# A minibinder interface on a Sulfitobacter N-acetyltransferase

The surface that the binder covers combines a loop rich in proline and leucine, a helix bearing acidic side chains, and a patch of β-strands. It belongs to a RimJ/RimL family N-acetyltransferase from Sulfitobacter, and the binder is a helical miniprotein of 67 residues.

Target sequence: MTFTLQTDRLVLRPFCSADSPWVAEALQDVDVAQWIPLLPYPYGIDDGRAFVELQAGPQADALAVIHGETPVGCITKATELGYWFHKSAWGQGFATEAARAVVAHHFNSADARMTSGYMIDNSRSQRVLSKLGFTPTETVERLSTAVGEMRTIQRMELSRANWVTHA

Starting binder sequence: SEELRKRLRKELKEKMVKFTAEAKEKGRSITFAGLMAVRPLFEEYPKESADIYFEIMKEIKEAAAAQ

Folding the sequences together gives this model.
């Protein structure tokens, strides 16, 4: 049985081997990669294959985000919410739409707070998390491997109560 | 400190050399394997681990290219 979520425009499905090329193509772009801590960089096809192979394991929590027949990004189905999108897919509300579906799924059966974070200066991700009702907690420092810089991450949390208010 | 840096370098190098050698043997990404091997240390000592990681990864990639 294959887990999926659907939204008005998107299908969120497990990764498969055919996804490796578009993952690698998306993440070789430093404009995308810089916002993901500890990502292999330069990012090549072997890195895409390694990622997809990791998603076949028992710890897998990432879903491919598909618009029509076009893969556009990645989102985690877990207590920790994380995502990235192909640069050409930015500015279309896909991150918010996908994240709403994942958060709704989580709180349908669980009361545990969700967690997330964004690198300071990533205003797109900040806006997504704010729209969903995430609120700041502590900050941490993590390496952006793509640019070789330490970045500050604003950690975030979301309670069911705040989710109900912002849904 | 210099003692922390020495300890981290030894631990990072041992793990990264092992995991990247296994990845290379199987035709898999050595960069991905190196990062996966050491990810927990980045959470505990993010700045110290980052500097050392780049030094070791450069050495590993240069050794691989020389063959």
């Amino acid at each position: 049985m294959t887990f999926t979520l659907q939204t008005d425009r998107l299908v969120l499905r497990p990764f498969c081997s055919a996804d490796s090329p578009w993952v690698a193509e998306a993440l070789q772009d430093v404009d995308v990669a810089q916002w993901i801590p500890l990502l292999p960089y330069p990012y090549g096809i072997d890195d895409g294959r390694a990622f997809v192979e990791l998603q076949a394991g028992p710890q897998a929590d990432a879903l491919a985000v598909i618009h029509g027949e076009t893969p556009v990004g990645c989102i985690t189905k877990a207590t920790e919410l994380g995502y990235w999108f192909h640069k050409s897919a930015w500015g279309q509300g896909f991150a918010t739409e996908a994240a709403r579906a994942v958060v709704a799924h989580h709180f349908n059966s669980a009361d545990a707070r969700m967690t997330s974070g964004y690198m300071i200066d990533n205003s797109r991700s900040q806006r997504v998390l704010s729209k969903l009702g995430f609120t700041p907690t502590e900050t941490v420092e993590r390496l952006s491997t793509a640019v070789g810089e330490m970045r500050t991450i604003q950690r975030m949390e979301l309670s069911r109560a705040n989710w109900v208010t912002h849904a | 400190s210099e003692e922390l840096r020495k300890r981290l370098r030894k631990e990072l190098k041992e793990k990264m050399v092992k995991f990247t050698a296994e990845a290379k043997e199987k035709g898999r990404s050595i960069t991905f394997a190196g990062l996966m091997a050491v990810r927990p240390l980045f959470e505990e000592y993010p700045k110290e681990s980052a500097d050392i990681y780049f030094e070791i990864m450069k050495e590993i990639k240069e050794a691989a290219a020389a063959q």

All structures and changes in binding described here are computed, not measured. Each round makes replacements in the best design so far, initially the starting binder, and they are carried forward only if the variant ranks higher. Replaced residues always belong to the binder.

## The central helix and its flanks

Round 1 makes Leu35→Gln + Arg39→Asp in the binder's central, second helix, where Leu35 rests on target Leu39 and Pro40, and Arg39 on target Leu38. Carrying these, the binder forms a weaker predicted interaction than the best design so far. No reliable pose emerges, but aspartate may be too short to cover target Leu38.

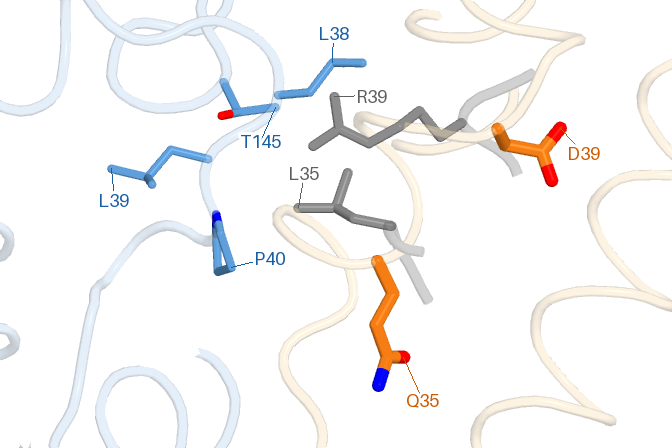
Leu35→Gln + Arg39→Asp overlaid on the earlier pose near target Leu38, Leu39 and Pro40, with old side chains gray, new ones orange and target residues blue. In every panel, a dashed line is a polar contact in that particular model; the discussion ignores those that don't recur across predictions.

Round 2, Arg28→Tyr + Ala50→Trp, alters a loop arginine salt-bridged to target Glu53 and a third-helix alanine lying against target Leu143. The prediction flags a possible affinity loss. The new contacts are uncertain, though tyrosine cannot keep the charge pair and tryptophan may crowd the strand.

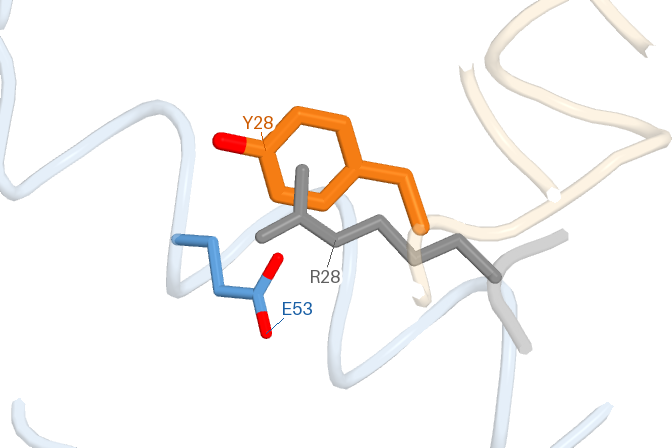
Arg28→Tyr overlaid on the earlier pose beside target Glu53.

In round 3, Phe32→Trp + Phe42→Glu changes two central-helix rings, the first touching target Pro40, Ala50 and Phe51, the second target Leu38 and Leu143. The binder bearing them underperforms in the model and cannot be placed reliably. Extra bulk at position 32, or a charge between leucines, could be responsible.

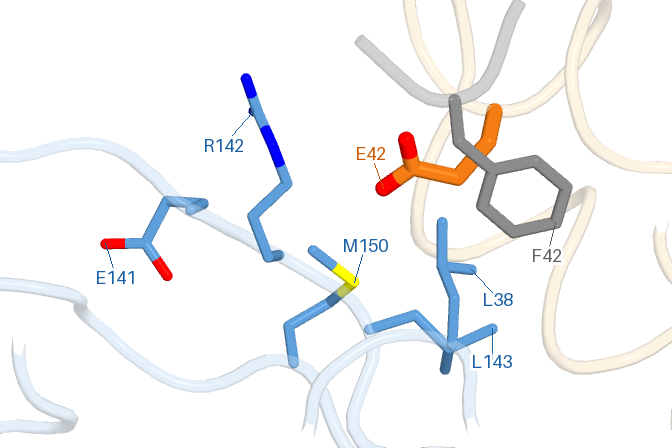
Phe42→Glu with target Leu38, Arg142 and Leu143.

Round 4 tests Ala50→Ser + Lys61→Gly in the third helix, where the alanine meets target Leu143 and the lysine grazes target Tyr41. This variant is expected to bind more weakly than the best design so far. Its pose is unresolved, but both new residues favor helices less, and serine adds polarity to a nonpolar contact.

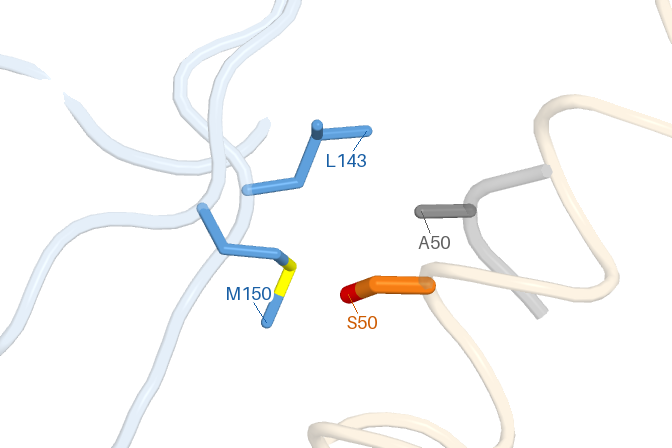
Ala50→Ser with target Leu143 and Met150.

Round 5, Phe32→Ile + Glu43→Gln, replaces the ring against target Pro40, Ala50 and Phe51 and a glutamate that brushes target Arg142. With this pair, the modelled interaction is weaker. No dependable structure results, although isoleucine plausibly covers less surface than the ring, and glutamine gives up a charge attraction.

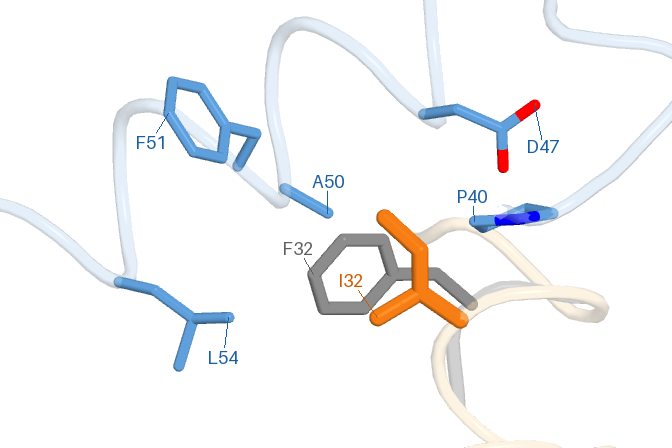
Phe32→Ile with target Pro40, Ala50 and Phe51.

## The binder loop and the helical face

Round 6 introduces Ser29→Arg + Leu35→Glu. The loop serine sits against target Asp46 and Asp47, hydrogen bonding to the latter, while the leucine covers target Leu39 and Pro40. A possible drop in affinity is predicted, with no clear pose. Arginine may not fit the serine's niche despite the nearby acids, and glutamate may be costly to bury.

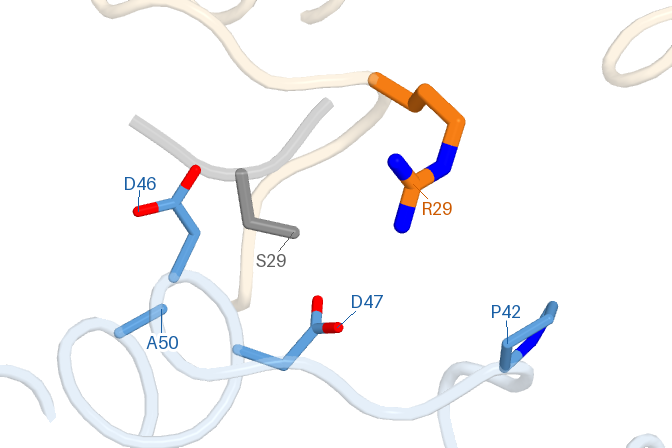
Ser29→Arg overlaid on the earlier pose near target Asp46 and Asp47.

In round 7, Arg28→Ile + Pro46→Leu changes the partner of target Glu53 and a third-helix proline that skims target Glu141 and Met150. This binder is computed to fare worse than the best design so far. Its placement is uncertain, but losing the salt bridge is a plausible cost.

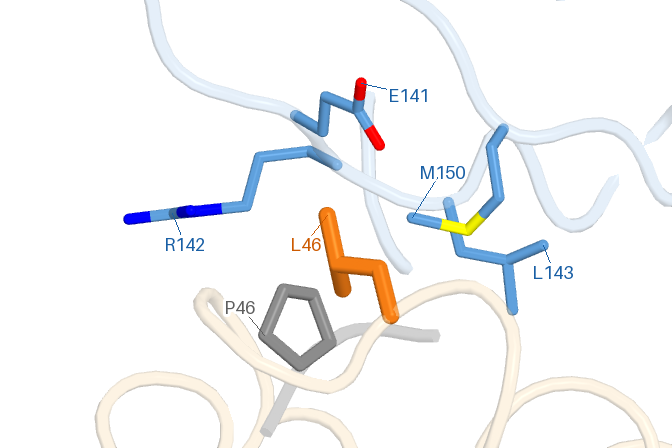
Pro46→Leu overlaid on the earlier pose near target Glu141 and Met150.

Round 8, Arg28→Tyr + Phe54→Pro, alters the same arginine and a third-helix ring lying over target Leu143, Thr145 and Gly148. Weaker binding is expected, and the contacts cannot be assigned. Besides the missing charge, proline lacks a backbone amide hydrogen and probably distorts the helix.

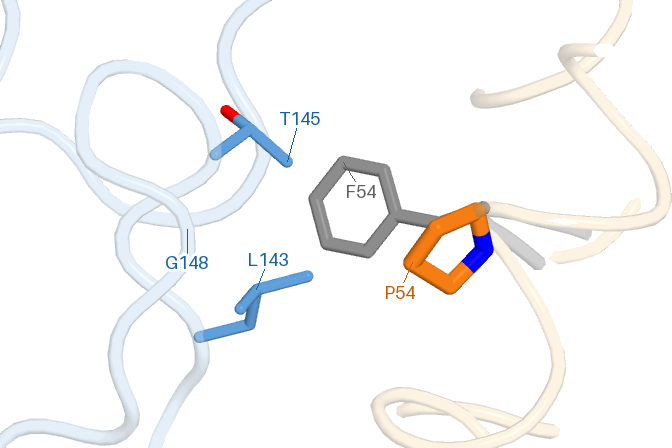
Phe54→Pro overlaid on the earlier pose near target Leu143, Thr145 and Gly148.

Round 9 applies Leu35→Gln + Arg39→Asn to the residues covering target Leu38, Leu39 and Pro40. So modified, the binder makes a weaker predicted interaction, without a settled pose. Asparagine is neutral, which suggests that the negative charge was not the only difficulty in round 1.

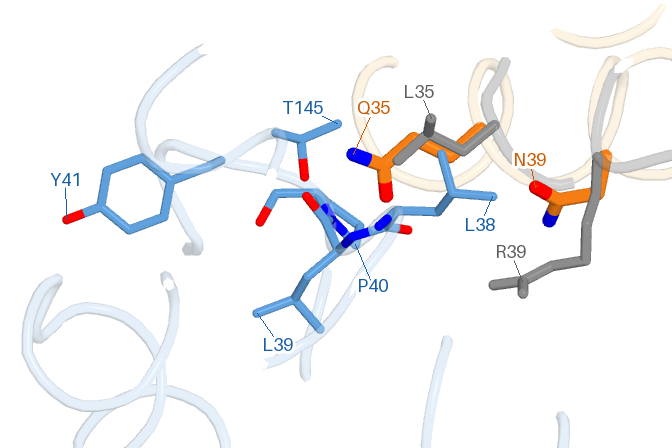
Leu35→Gln + Arg39→Asn overlaid on the earlier pose along target Leu38 to Tyr41.

Round 10 makes Arg28→Lys + Phe54→Ala, at the bridge to target Glu53 and the ring over target Leu143. The model signals a possible loss of affinity and leaves the geometry open. Lysine keeps the charge with a different reach, while alanine probably leaves the strand patch uncovered.

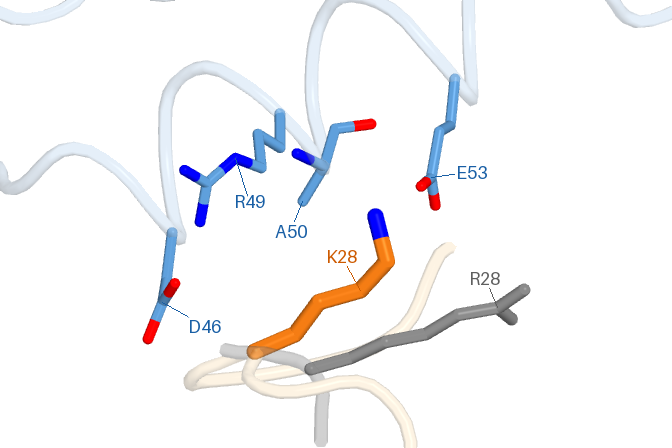
Arg28→Lys overlaid on the earlier pose near target Asp46, Arg49 and Glu53.

In round 11, Leu35→Gln + Phe54→Asn puts amides in place of nonpolar side chains that touch target Pro40 and Leu143, respectively. The binder bearing both falls short in the prediction. No trustworthy pose is available, but the amides may shed water without finding hydrogen-bond partners.

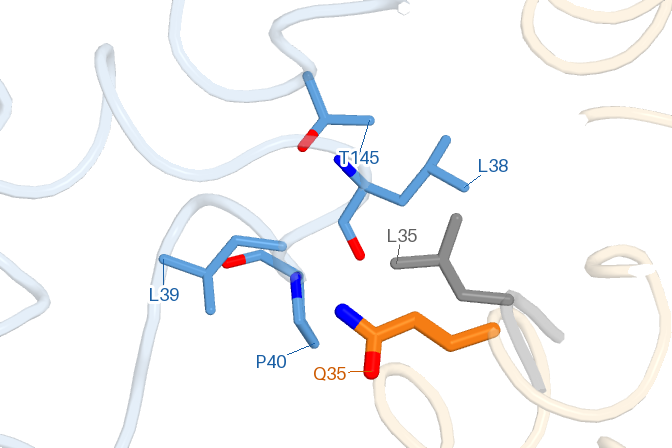
Leu35→Gln overlaid on the earlier pose near target Leu38, Leu39 and Pro40.

Round 12, Arg28→Gln + Arg39→Asn, exchanges the arginines that meet target Glu53 and Leu38. The variant is expected to bind less well, and its arrangement is undetermined. Shorter, neutral side chains probably sacrifice both charge attraction and packing.

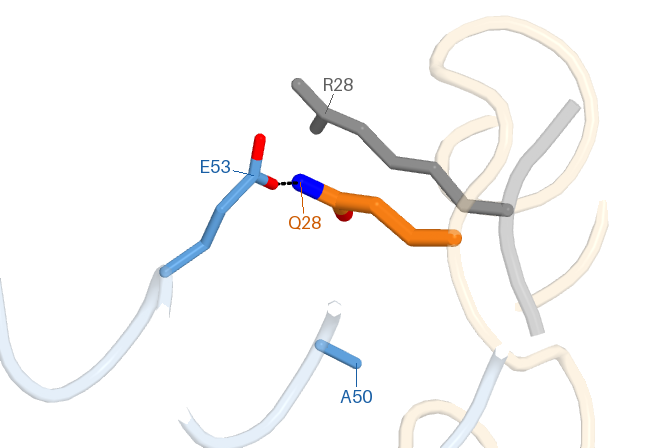
Arg28→Gln with target Ala50 and Glu53.

## The strand patch and the supporting helices

Round 13 tests Phe42→Tyr + Ala50→Glu. Both original residues touch target Leu143, and the ring also reaches target Leu38. Carrying the pair, the binder has a weaker computed interaction than the starting design, still the best so far. The pose is doubtful, but polar groups seem ill suited to this hydrophobic patch.

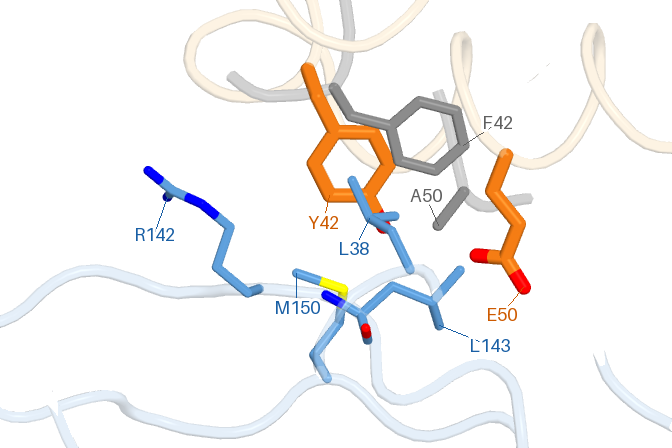
Phe42→Tyr + Ala50→Glu with target Leu38, Leu143 and Met150.

Round 14, Phe54→Leu + Lys61→Arg, changes the ring on target Leu143, Thr145 and Gly148 and the lysine at the edge of target Tyr41. The prediction flags a possible affinity gain, and both replacements are kept. Binder Leu54 still lies against target Leu143, while Arg61 hydrogen bonds to the backbone of target Tyr41. Leucine may preserve the essential packing as arginine adds a polar anchor, though their contributions cannot be separated.

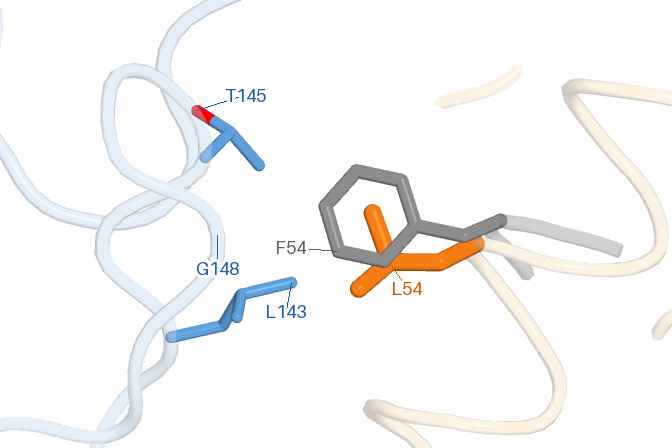
Phe54→Leu with target Leu143, Thr145 and Gly148.

In round 15, Arg28→Gly + Lys47→Leu replaces the partner of target Glu53 and a third-helix lysine in light contact with target Glu141 and Met150. This binder is predicted to underperform the best design so far. Its contacts are unresolved, but each replacement removes a positive charge near a target acid, a likely penalty.

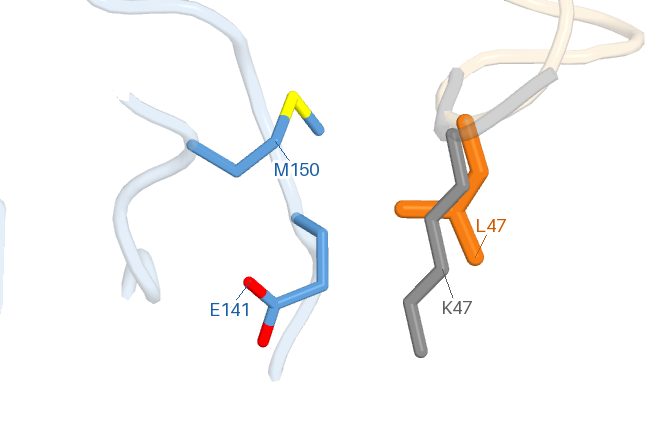
Lys47→Leu with target Glu141 and Met150.

Round 16 makes Phe19→Ala + Thr20→Ala in the first helix, where neither residue has lasting contact with the target. The variant is expected to bind more strongly and becomes the best design so far. The alanines make no persistent contact either, so the interface does not explain the result; an effect on the binder's own fold is possible.

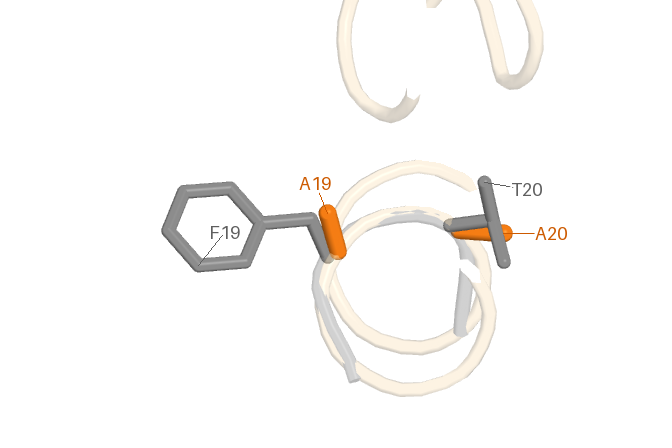
Phe19→Ala + Thr20→Ala, with no target residue close enough to be drawn.

## The target loop and the adjoining strands

Round 17, Arg39→Val + Pro46→Trp, alters an arginine that now only grazes target Pro37 and Leu38, and a proline that brushes target Glu141, Arg142 and Met150. With these, the binder forms a far weaker predicted interaction, and no credible pose is found. Valine is short and a poor helix former, and tryptophan may be too large beside the strands.

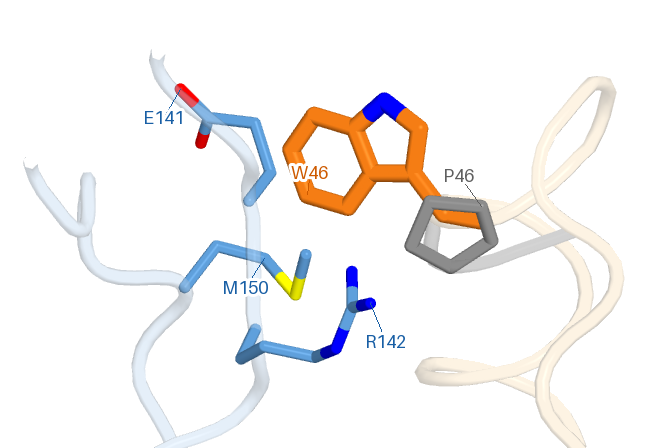
Pro46→Trp overlaid on the earlier pose near target Glu141, Arg142 and Met150.

Round 18 introduces Leu35→Asn + Phe42→Leu. Here the leucine lies across target Leu38, Leu39 and Pro40, and the ring spans target Leu38 and Leu143. The model points to a large possible gain in affinity, and both replacements are carried forward.

Binder Asn35 hydrogen bonds to the backbone of target Leu38 while still touching Pro40, and binder Leu42 rests on that same leucine. Elsewhere, binder Thr31 gains contact with target Tyr41, and binder Phe32 gains packing and a backbone hydrogen bond with target Asp47, although binder Glu43 loses its salt bridge to target Arg142. Together, the short amide and the smaller hydrophobe may let the helix settle more closely on the loop.

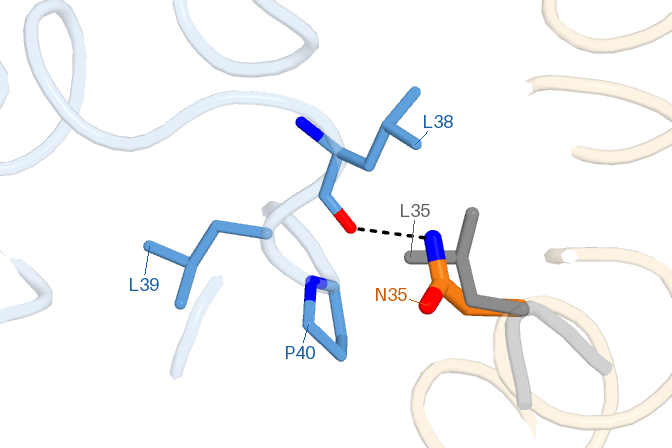
Leu35→Asn with target Leu38, Leu39 and Pro40.

In round 19, Asn35→His + Leu54→Val changes the amide bonded to target Leu38 and the leucine now against target Leu143 and Gly148. The binder bearing them performs far worse in the prediction, and neither is kept. His35 retains the backbone bond and touches target Leu38 and Pro40, but Val54 reaches only Leu143. Binder Tyr53 gains contact with target Thr145, while the hydrogen bonds from binder Phe32 to target Asp47 and from binder Arg39 to the target Leu38 backbone disappear. The larger ring may shift the central helix, and valine may cover the strands less well.

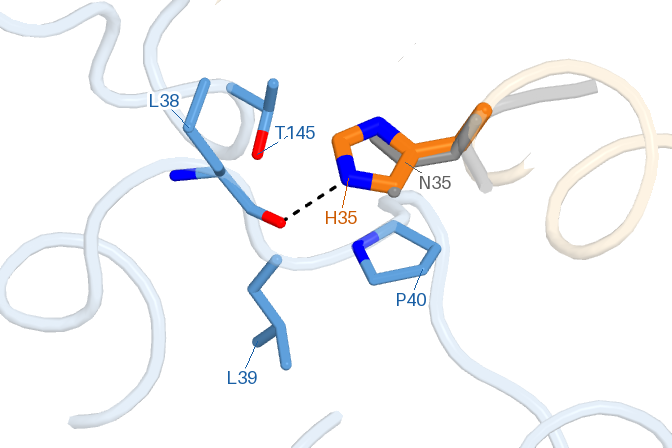
Asn35→His with target Leu38, Leu39, Pro40 and Thr145.

## The interface as a whole

The best design overall is that of round 18, predicted to bind far better than the start. It carries Phe19→Ala + Thr20→Ala + Leu35→Asn + Phe42→Leu + Phe54→Leu + Lys61→Arg.

Final binder sequence: SEELRKRLRKELKEKMVKAAAEAKEKGRSITFAGNMAVRPLLEEYPKESADIYLEIMKEIREAAAAQ

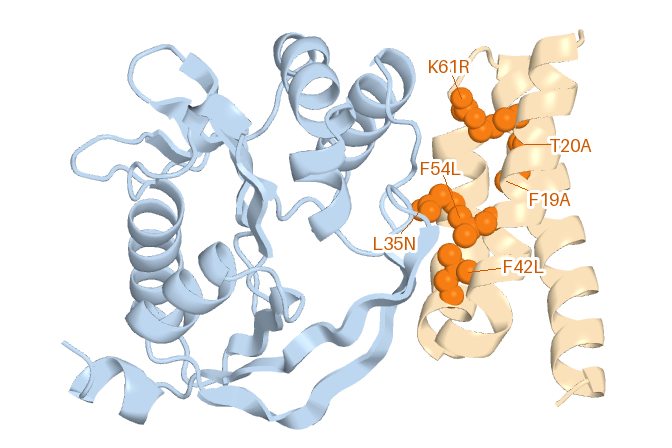
The final complex, with the target pale blue, the binder pale orange and side chains that differ from the start as orange spheres.

Because replacements come in pairs, preferences at single positions remain inferences. Against the target's acidic helix, the predictions favor binder Arg28 for its salt bridge, a small hydrogen-bonding Ser29 and the flat ring of Phe32. Along the target loop, they favor packing from binder Thr31 and Leu42, together with side chains able to bond to the target's backbone, as Asn35 and Arg39 do. Binder Arg61 finally rests against target Pro42. Over the strands, they favor a small Ala50 and a medium-sized, nonpolar Leu54 on the binder, both meeting target Leu143, with binder Pro46 and Lys47 beside target Glu141.

The predictions disfavor variants that replace binder Arg28 or Arg39, add bulk at positions 29, 46 or 50, put glutamine, glutamate or histidine at 35, or bring polar groups to 42, 50 or 54. At position 54, they also argue against proline and side chains smaller than leucine.